# Interface mutations in a nanobody designed against a DUF2147 protein

A loop proline, its ring available for nonpolar packing, marked the modelled binding site on a DUF2147 domain-containing protein from Rhodobacterales. The site also took in several strand residues and a second, largely polar loop. All structures and changes in binding described here were computed, not measured.

Target sequence: MLALPVQADVVHGVWQTQPDDKGQIGHVRISDCGAALCGTIVRAYDKTGNEITTKNVGKQIVSKMTPTAGGAYEGRVLVPKFNRSLNGKMEVKGKRLKISGCLLGICNSRTWIRVN

Starting nanobody: QVQLQESGGGLVEAGGSLRLSCLGSGLISDLYAVGWFRQAPGKEREFVASIYWSDDTTNYADSVKGRFTISRDNAKNTVYLQMSSLKPEDTAVYYCAGRVLAYYSVWGQGTQVTVSS

Folding the sequences together gives this model.
């Protein structure tokens, strides 16, 4: 018996982050991790546009993301600079991915853009 | 296809100010970021400043922090570099560049800035 997969993971793929305080950016691959979605930094670039190797390449910064009733995802996000895990949310709007993290009721968001 | 054209260069006395402009032929907001680079004779091109489309995040080279300000006006499709407290070592050709995803791959022709002592 073949089961038809139900898959609506428009978030799969590689996303470019917003720059950090040093102007560095990353490419994050979002893919399945068990029943959830996870995101790992696969490349980094400096403020001048050169590819670089940092300690953050290879880190999983999005984890445990599962769908919510509103069509978004909720899970965990890691802020690598402070090595701090937050309650996270992500939502796709076209080629943009809004990533939000909250700590102690204070929330911030970033917009990532699709690479592929 | 976005093309970039710099203007506003010239000769200025040390301590003076200039404002450089970078005008796009296509929407600059289609770029991930716009940056300013400069190259003095016999030196490698160096990063000066950048501004990102999503939230106006800016970055500056240490050598210009506190003296230069990058800004943009989306209605005029223009990015500005306000240069103050100019020094002779700021003398260079200044280039506006567009960041397409990770790389700066769209470049203007450059505008000369000369700072006399």
């Amino acid at each position: 018996m073949l089961a038809l997969p139900v898959q609506a993971d428009v978030v799969h793929g590689v996303w470019q982050t917003q720059p950090d305080d040093k102007g560095q950016i990353g490419h994050v691959r979002i893919s399945d991790c068990g029943a959830a979605l996870c995101g790992t930094i696969v490349r980094a670039y400096d403020k001048t546009g050169n590819e670089i190797t940092t300690k953050n390449v290879g880190k999983q910064i999005v984890s445990k993301m599962t769908p919510t009733a509103g069509g978004a995802y909720e899970g965990r996000v890691l802020v690598p600079k402070f090595n701090r895990s937050l309650n996270g949310k992500m939502e796709v709007k076209g080629k943009r991915l809004k990533i939000s993290g909250c700590l102690l009721g204070i929330c911030n968001s970033r917009t990532w853009i699709r690479v592929n | 296809q976005v093309q970039l054209q710099e203007s506003g260069g010239g000769l200025v006395e040390a301590g003076g100010s200039l404002r450089l402009s970078c005008l796009g032929s296509g929407l600059i907001s289609d770029l991930y970021a716009v940056g300013w680079f400069r190259q003095a004779p016999g030196k490698e091109r160096e990063f000066v400043a950048s501004i990102y489309w999503s939230d106006d995040t800016t970055n500056y080279a240490d050598s210009v922090k506190g003296r230069f300000t990058i800004s943009r006006d989306n209605a005029k499709n223009t990015v500005y570099l306000q240069m103050s407290s100019l020094k002779p070592e700021d003398t260079a050709v200044y280039y506006c560049a567009g960041r397409v995803l990770a790389y700066y791959s769209v470049w203007g022709q450059g505008t000369q800035v000369t700072v006399s002592s």

Residues were numbered sequentially along each chain, without an antibody numbering scheme. Each candidate was built from and compared with the template, the best design at that point.

## Tyr52→Phe

Binder Tyr52, in CDR2, rested against target Pro19. Its mutation to phenylalanine amounted to a large downgrade in predicted binding, with no reliable pose. Only a hydroxyl had been removed, and Tyr52 had shown no hydrogen bond to the target, so the contacts did not explain the loss.

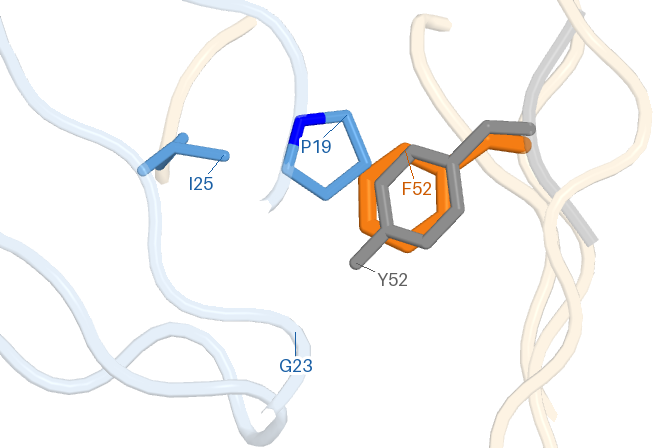
Tyr52→Phe, with the old side chain gray, the new one orange, and target Pro19, Gly23 and Ile25 blue. In every panel, a dashed line is a polar contact in that particular model; some don't hold up in repeat predictions, and the text doesn't count them.

## Tyr52→Trp

The same tyrosine on target Pro19 was enlarged to tryptophan. As modelled, this was a loss for binding, though a milder one than with phenylalanine. The binding geometry was uncertain, but the bulkier indole may have fitted poorly beside the proline.

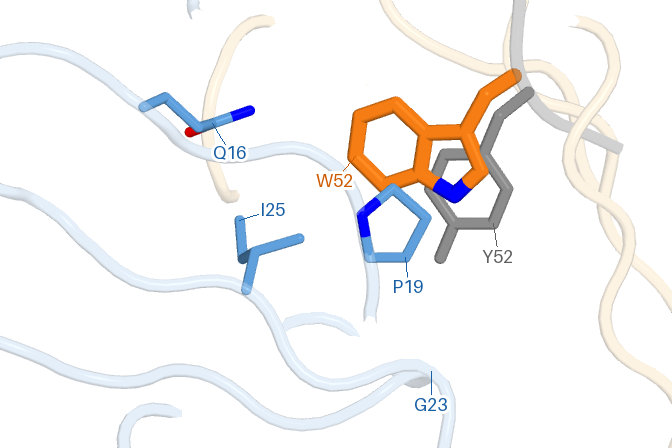
Tyr52→Trp beside target Gln16, Pro19, Gly23 and Ile25.

## Leu101→Phe

Binder Leu101, in CDR3, touched target Ile113 and hydrogen-bonded through its backbone to target Gln16. Taken alone, the phenylalanine variant was predicted to bind far less tightly than the template. It could not be placed reliably; a rigid ring may have crowded the target strands and strained that backbone bond.

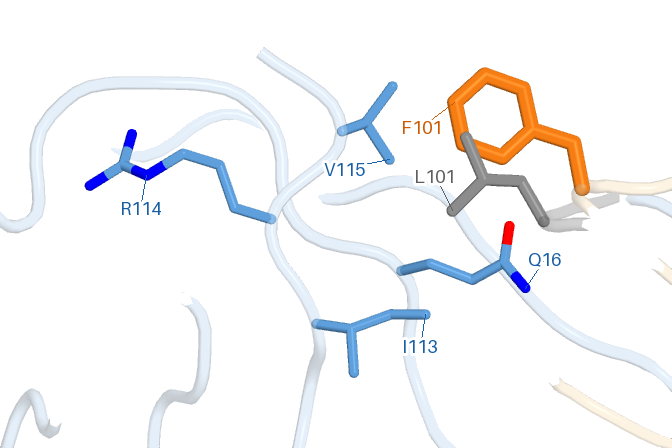
Leu101→Phe overlaid on the template pose, with target Gln16, Ile113, Arg114 and Val115.

## Tyr103→Gln

Binder Tyr103, in CDR3, lay against target Tyr45. The glutamine variant performed better than the template in the predictions and replaced it. Gln103 only grazed target Gly49, so new contacts did not account for the gain. A flexible polar side chain may have suited this edge of the interface better than a ring.

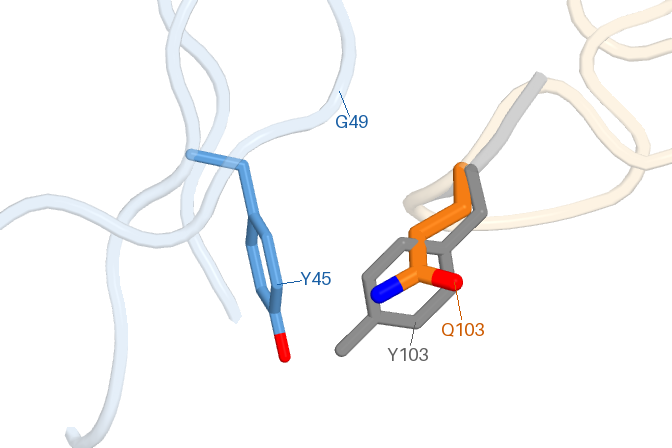
Tyr103→Gln near target Tyr45 and Gly49.

## Tyr52→Asn/Leu101→Phe/Tyr104→Thr

Binder Tyr52 contacted target Pro19, the Leu101 backbone bonded to target Gln16, and CDR3 Tyr104 leaned on target Thr48. Engineered into the template, the three mutations greatly loosened predicted binding and left no dependable pose. Phe101 had already been damaging alone, but the effects of the other two could not be separated.

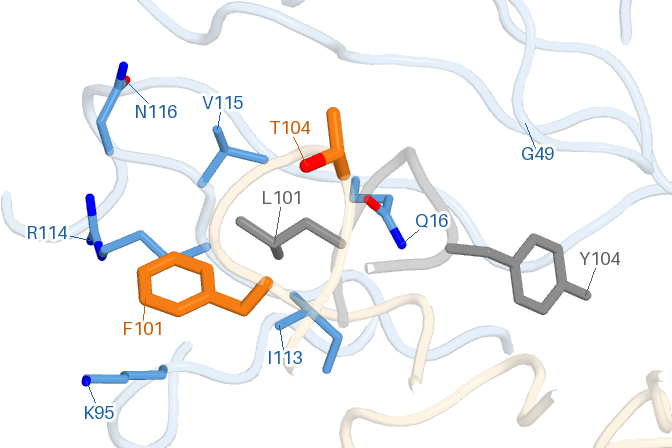
Leu101→Phe/Tyr104→Thr, with target residues including Gln16, Gly49 and Ile113.

## Tyr104→His

Histidine replaced the binder tyrosine lying on target Thr48. The computed result was a steep downgrade to binding, and the complex was poorly defined. The smaller, more polar ring may have covered the threonine's methyl group less well.

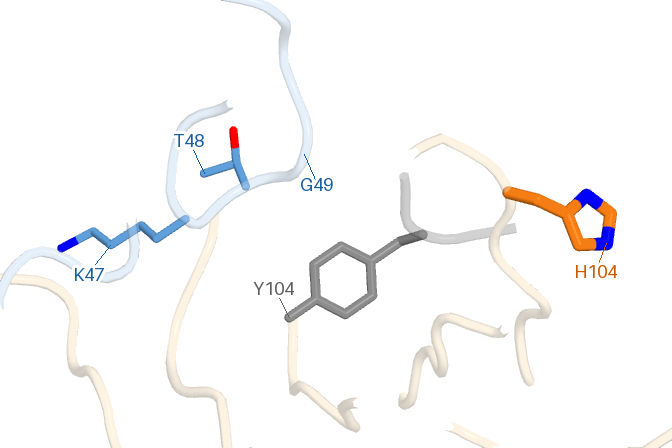
Tyr104→His overlaid on the template pose, with target Lys47, Thr48 and Gly49.

## Tyr104→Arg

Arginine was next substituted for the ring against target Thr48. On our reading of the predictions, this was a major loss for binding. No trustworthy pose emerged, but a flexible, charged chain was plausibly a poor substitute for a flat ring, particularly near target Lys47.

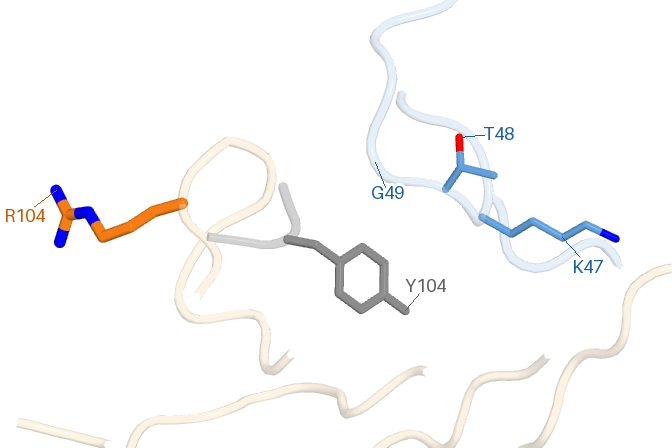
Tyr104→Arg overlaid on the template pose, with target Lys47, Thr48 and Gly49.

## Tyr32→Gln

Binder Tyr32, in CDR1, nestled among target Gln16, Ile25 and Ile113 and hydrogen-bonded to the backbone of target Thr17. On its own, the glutamine mutation was expected to weaken binding severely. The pose became uncertain. Glutamine could still offer hydrogen bonds, but probably lacked the nonpolar surface to cover the isoleucines.

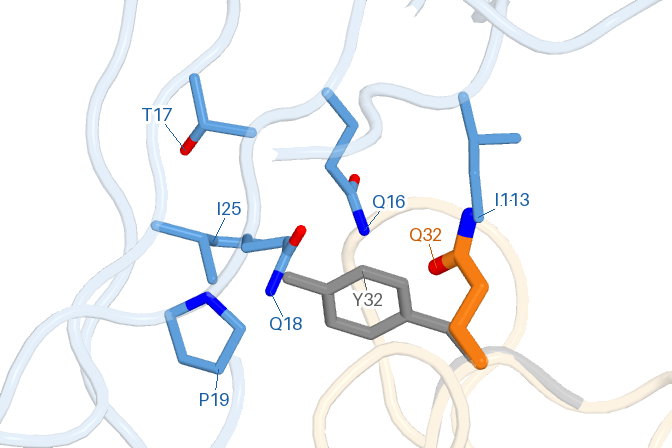
Tyr32→Gln overlaid on the template pose, with target residues including Gln16, Thr17, Ile25 and Ile113.

## Tyr32→Phe/Gln103→Arg/Tyr104→Phe

Binder Tyr32 occupied that same patch, while Gln103 brushed target Gly49 and Tyr104 covered target Thr48. Against the target, the triple variant was predicted to outperform the template, and all three mutations were carried forward.

Both phenylalanines kept the packing of the tyrosines, although the bond to target Thr17 was lost, and Arg103 scarcely reached target Gly49. Neither hydroxyl therefore seemed essential. The contacts did not explain the gain, and no single mutation could be credited.

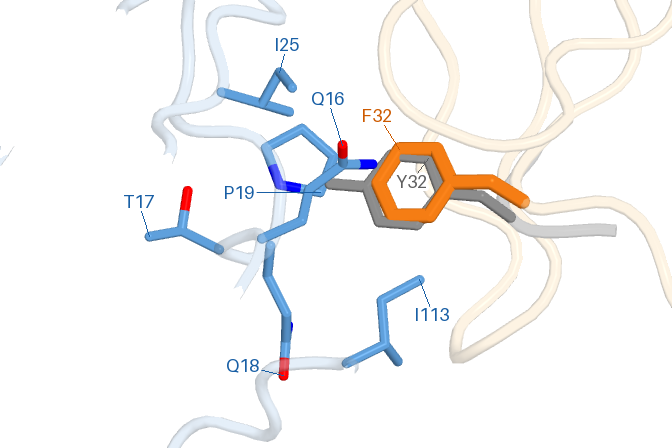
Tyr32→Phe among target residues including Gln16, Thr17, Ile25 and Ile113.

## Arg99→Asn

Binder Arg99, in CDR3, hydrogen-bonded to the backbone of target Asp46. Introduced into the template, asparagine sharply loosened modelled binding. No reliable complex was obtained; the much shorter side chain probably could not reach that backbone.

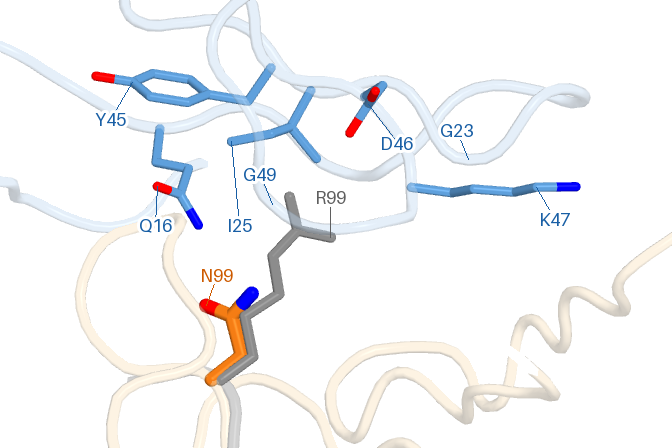
Arg99→Asn overlaid on the template pose, with target residues including Ile25, Tyr45 and Asp46.

## Tyr52→Asp

Aspartate replaced the binder tyrosine resting on target Pro19. This registered as a large downgrade in predicted binding, without a settled pose. A short, charged side chain was presumably ill suited to the proline's nonpolar ring.

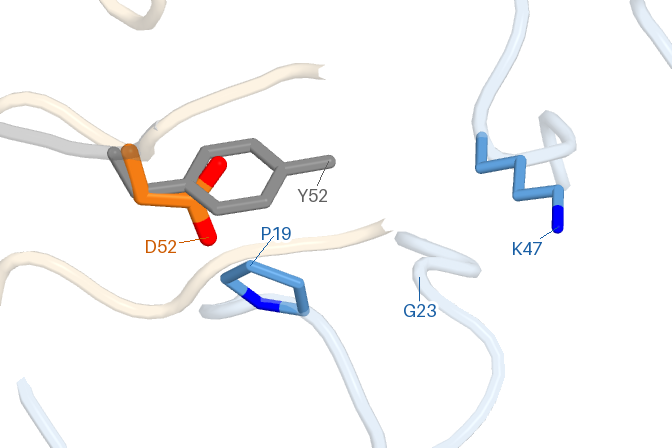
Tyr52→Asp overlaid on the template pose, with target Pro19, Gly23 and Lys47.

## Arg103→Met

Binder Arg103 made only glancing contact with target Gly49. Judged by the computation, methionine here was a heavy loss for binding, and its placement was unreliable. So slight a contact could not explain this, although the result fitted a preference for strongly polar residues at this position.

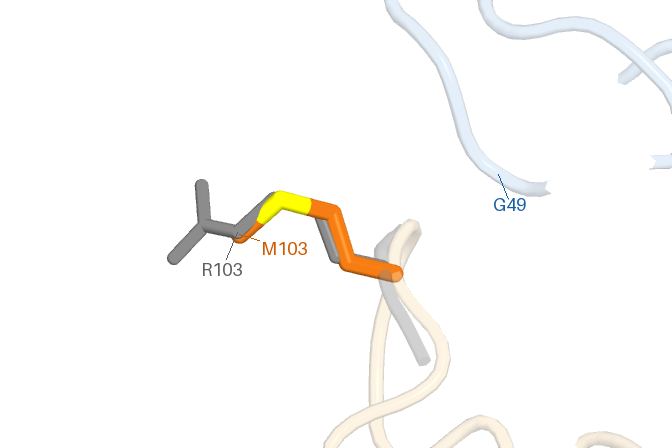
Arg103→Met near target Gly49.

## Phe104→Leu

Binder Phe104 sat against target Thr48. Taken alone, the leucine variant was expected to bind much less tightly than the template, and it yielded no convincing pose. Together with the histidine and arginine results, this suggested a need for a six-membered aromatic ring, beyond hydrophobicity alone.

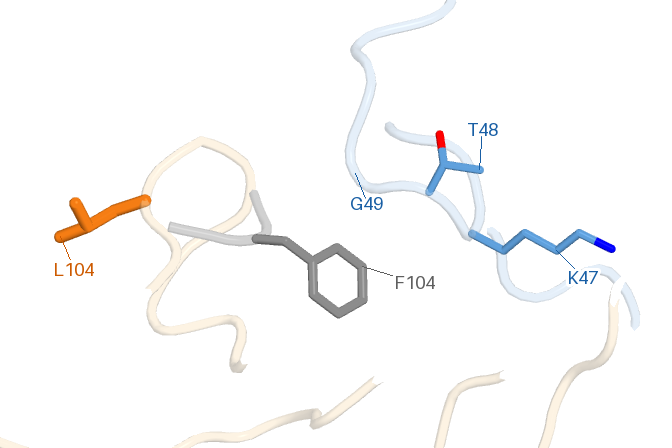
Phe104→Leu overlaid on the template pose, with target Lys47, Thr48 and Gly49.

## Asn59→Tyr

Binder Asn59, in CDR2, lightly touched target Asp21, Lys22, Gly23 and Lys47. The tyrosine variant performed better in the predictions and became the template. Tyr59 packed against target Pro19, Lys22 and Gly23 and hydrogen-bonded to the backbone of target Asp20. The larger side chain apparently bridged a gap to this loop, supplying both a flat surface and a polar tip.

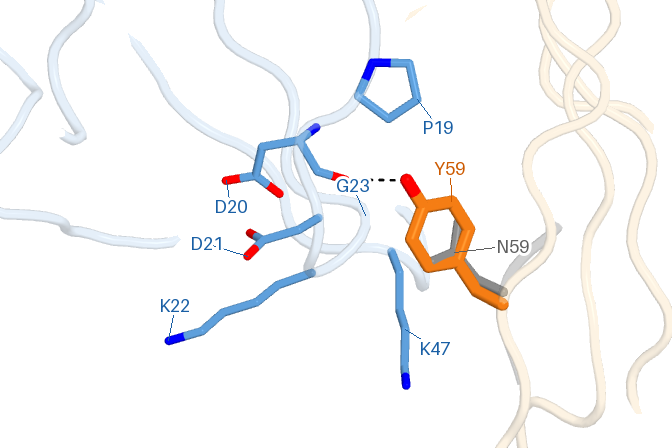
Asn59→Tyr beside target Pro19 through Gly23, and Lys47.

## Ser54→Asp/Asp55→Ser/Asp56→Gly

In the binder's CDR2, Ser54 hydrogen-bonded to target Gln18, Asp55 skimmed the same residue, and Asp56 had no lasting contact. Built into the template, the mutations roughly preserved predicted binding and were not retained. Asp54 only brushed target Gln18 and Arg96, Ser55 and Gly56 made no persistent contact, and binder Arg99 gained packing against target Ile25. Small losses and gains may have cancelled.

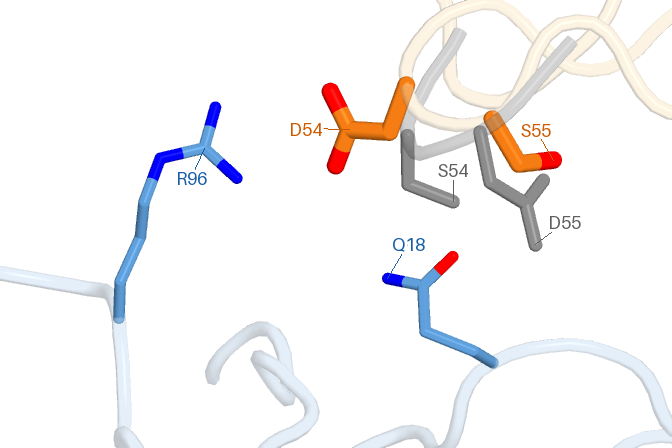
Ser54→Asp/Asp55→Ser near target Gln18 and Arg96.

## Tyr52→Ile/Ser54→Asp/Thr57→Ser

Binder Tyr52 met target Pro19 and Ser54 bonded to target Gln18, whereas Thr57, also in CDR2, had no consistent partner. The combination was neutral for modelled binding, and the template stood. Ile52 kept the proline contact, Asp54 formed a salt bridge with target Arg96, and binder Phe32 exchanged target Gln16 for Pro19. The salt bridge brought no evident net benefit, perhaps because desolvating the charges offset their attraction.

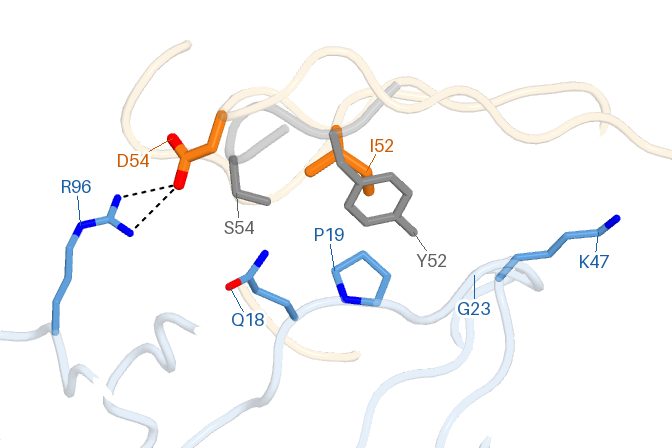
Tyr52→Ile/Ser54→Asp, with target residues including Gln18, Pro19 and Arg96.

## Tyr52→Ile

Isoleucine alone replaced the binder tyrosine on target Pro19. As computed, this made little difference to binding, and it was not adopted. Ile52 still lay on the proline, and binder Phe32 again traded target Gln16 for Pro19. A branched nonpolar side chain thus seemed sufficient. However, binder Tyr59 now also covered the proline and may have made position 52 more tolerant than in earlier templates.

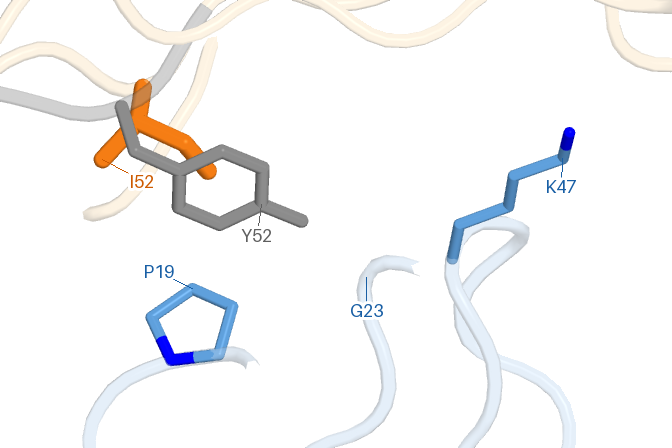
Tyr52→Ile beside target Pro19, Gly23 and Lys47.

## Ser54→Asp

Aspartate replaced the binder serine that hydrogen-bonded to target Gln18. Taken alone, this variant was predicted to bind about as tightly as the template, which was kept. Asp54 maintained the bond to Gln18 without the salt bridge, suggesting that either small polar residue could serve.

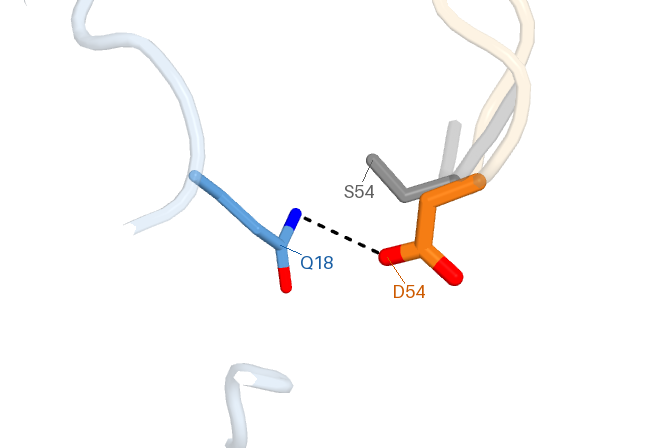
Ser54→Asp beside target Gln18.

## Tyr32→Phe/Asn59→Tyr/Tyr103→Arg/Tyr104→Phe

The best design carried these four mutations. It was predicted to bind far better than the starting nanobody, with a confidently modelled interface.

Final nanobody: QVQLQESGGGLVEAGGSLRLSCLGSGLISDLFAVGWFRQAPGKEREFVASIYWSDDTTYYADSVKGRFTISRDNAKNTVYLQMSSLKPEDTAVYYCAGRVLARFSVWGQGTQVTVSS

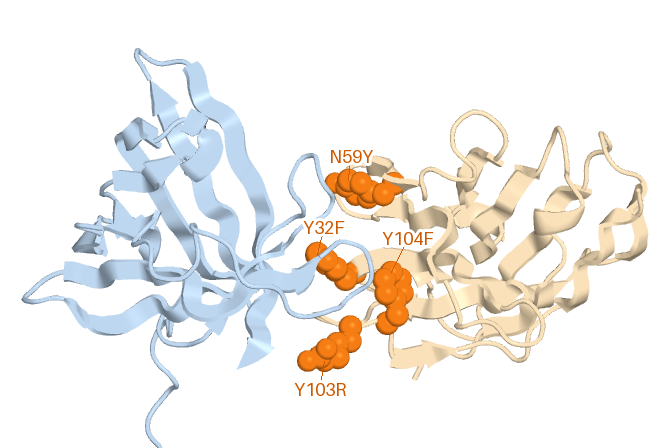
The final complex, with the target pale blue, the binder pale orange, and side chains that differ from the start as orange spheres.

The predictions favored aromatic rings at three binder positions: Phe32 on target Gln16, Ile25 and Ile113, Tyr59 along the target's Pro19 loop, and Phe104 on target Thr48. They also favored keeping the long Arg99, which reached the target Asp46 backbone, and the aliphatic Leu101 against target Ile113. Backbone hydrogen bonds from binder Leu101 and Ala102 to target Gln16 supported the interface, as did contacts from the unmutated framework residues Phe47 and Tyr60 to the target's Lys47 loop.

Elsewhere on the binder, the models preferred polar glutamine or arginine at 103 and accepted serine or aspartate at 54. Position 52 suited tyrosine or, with Tyr59 present, isoleucine. The predictions argued against phenylalanine, tryptophan or aspartate at 52, glutamine at 32, asparagine at 99, phenylalanine at 101, methionine at 103, and histidine, arginine or leucine at 104.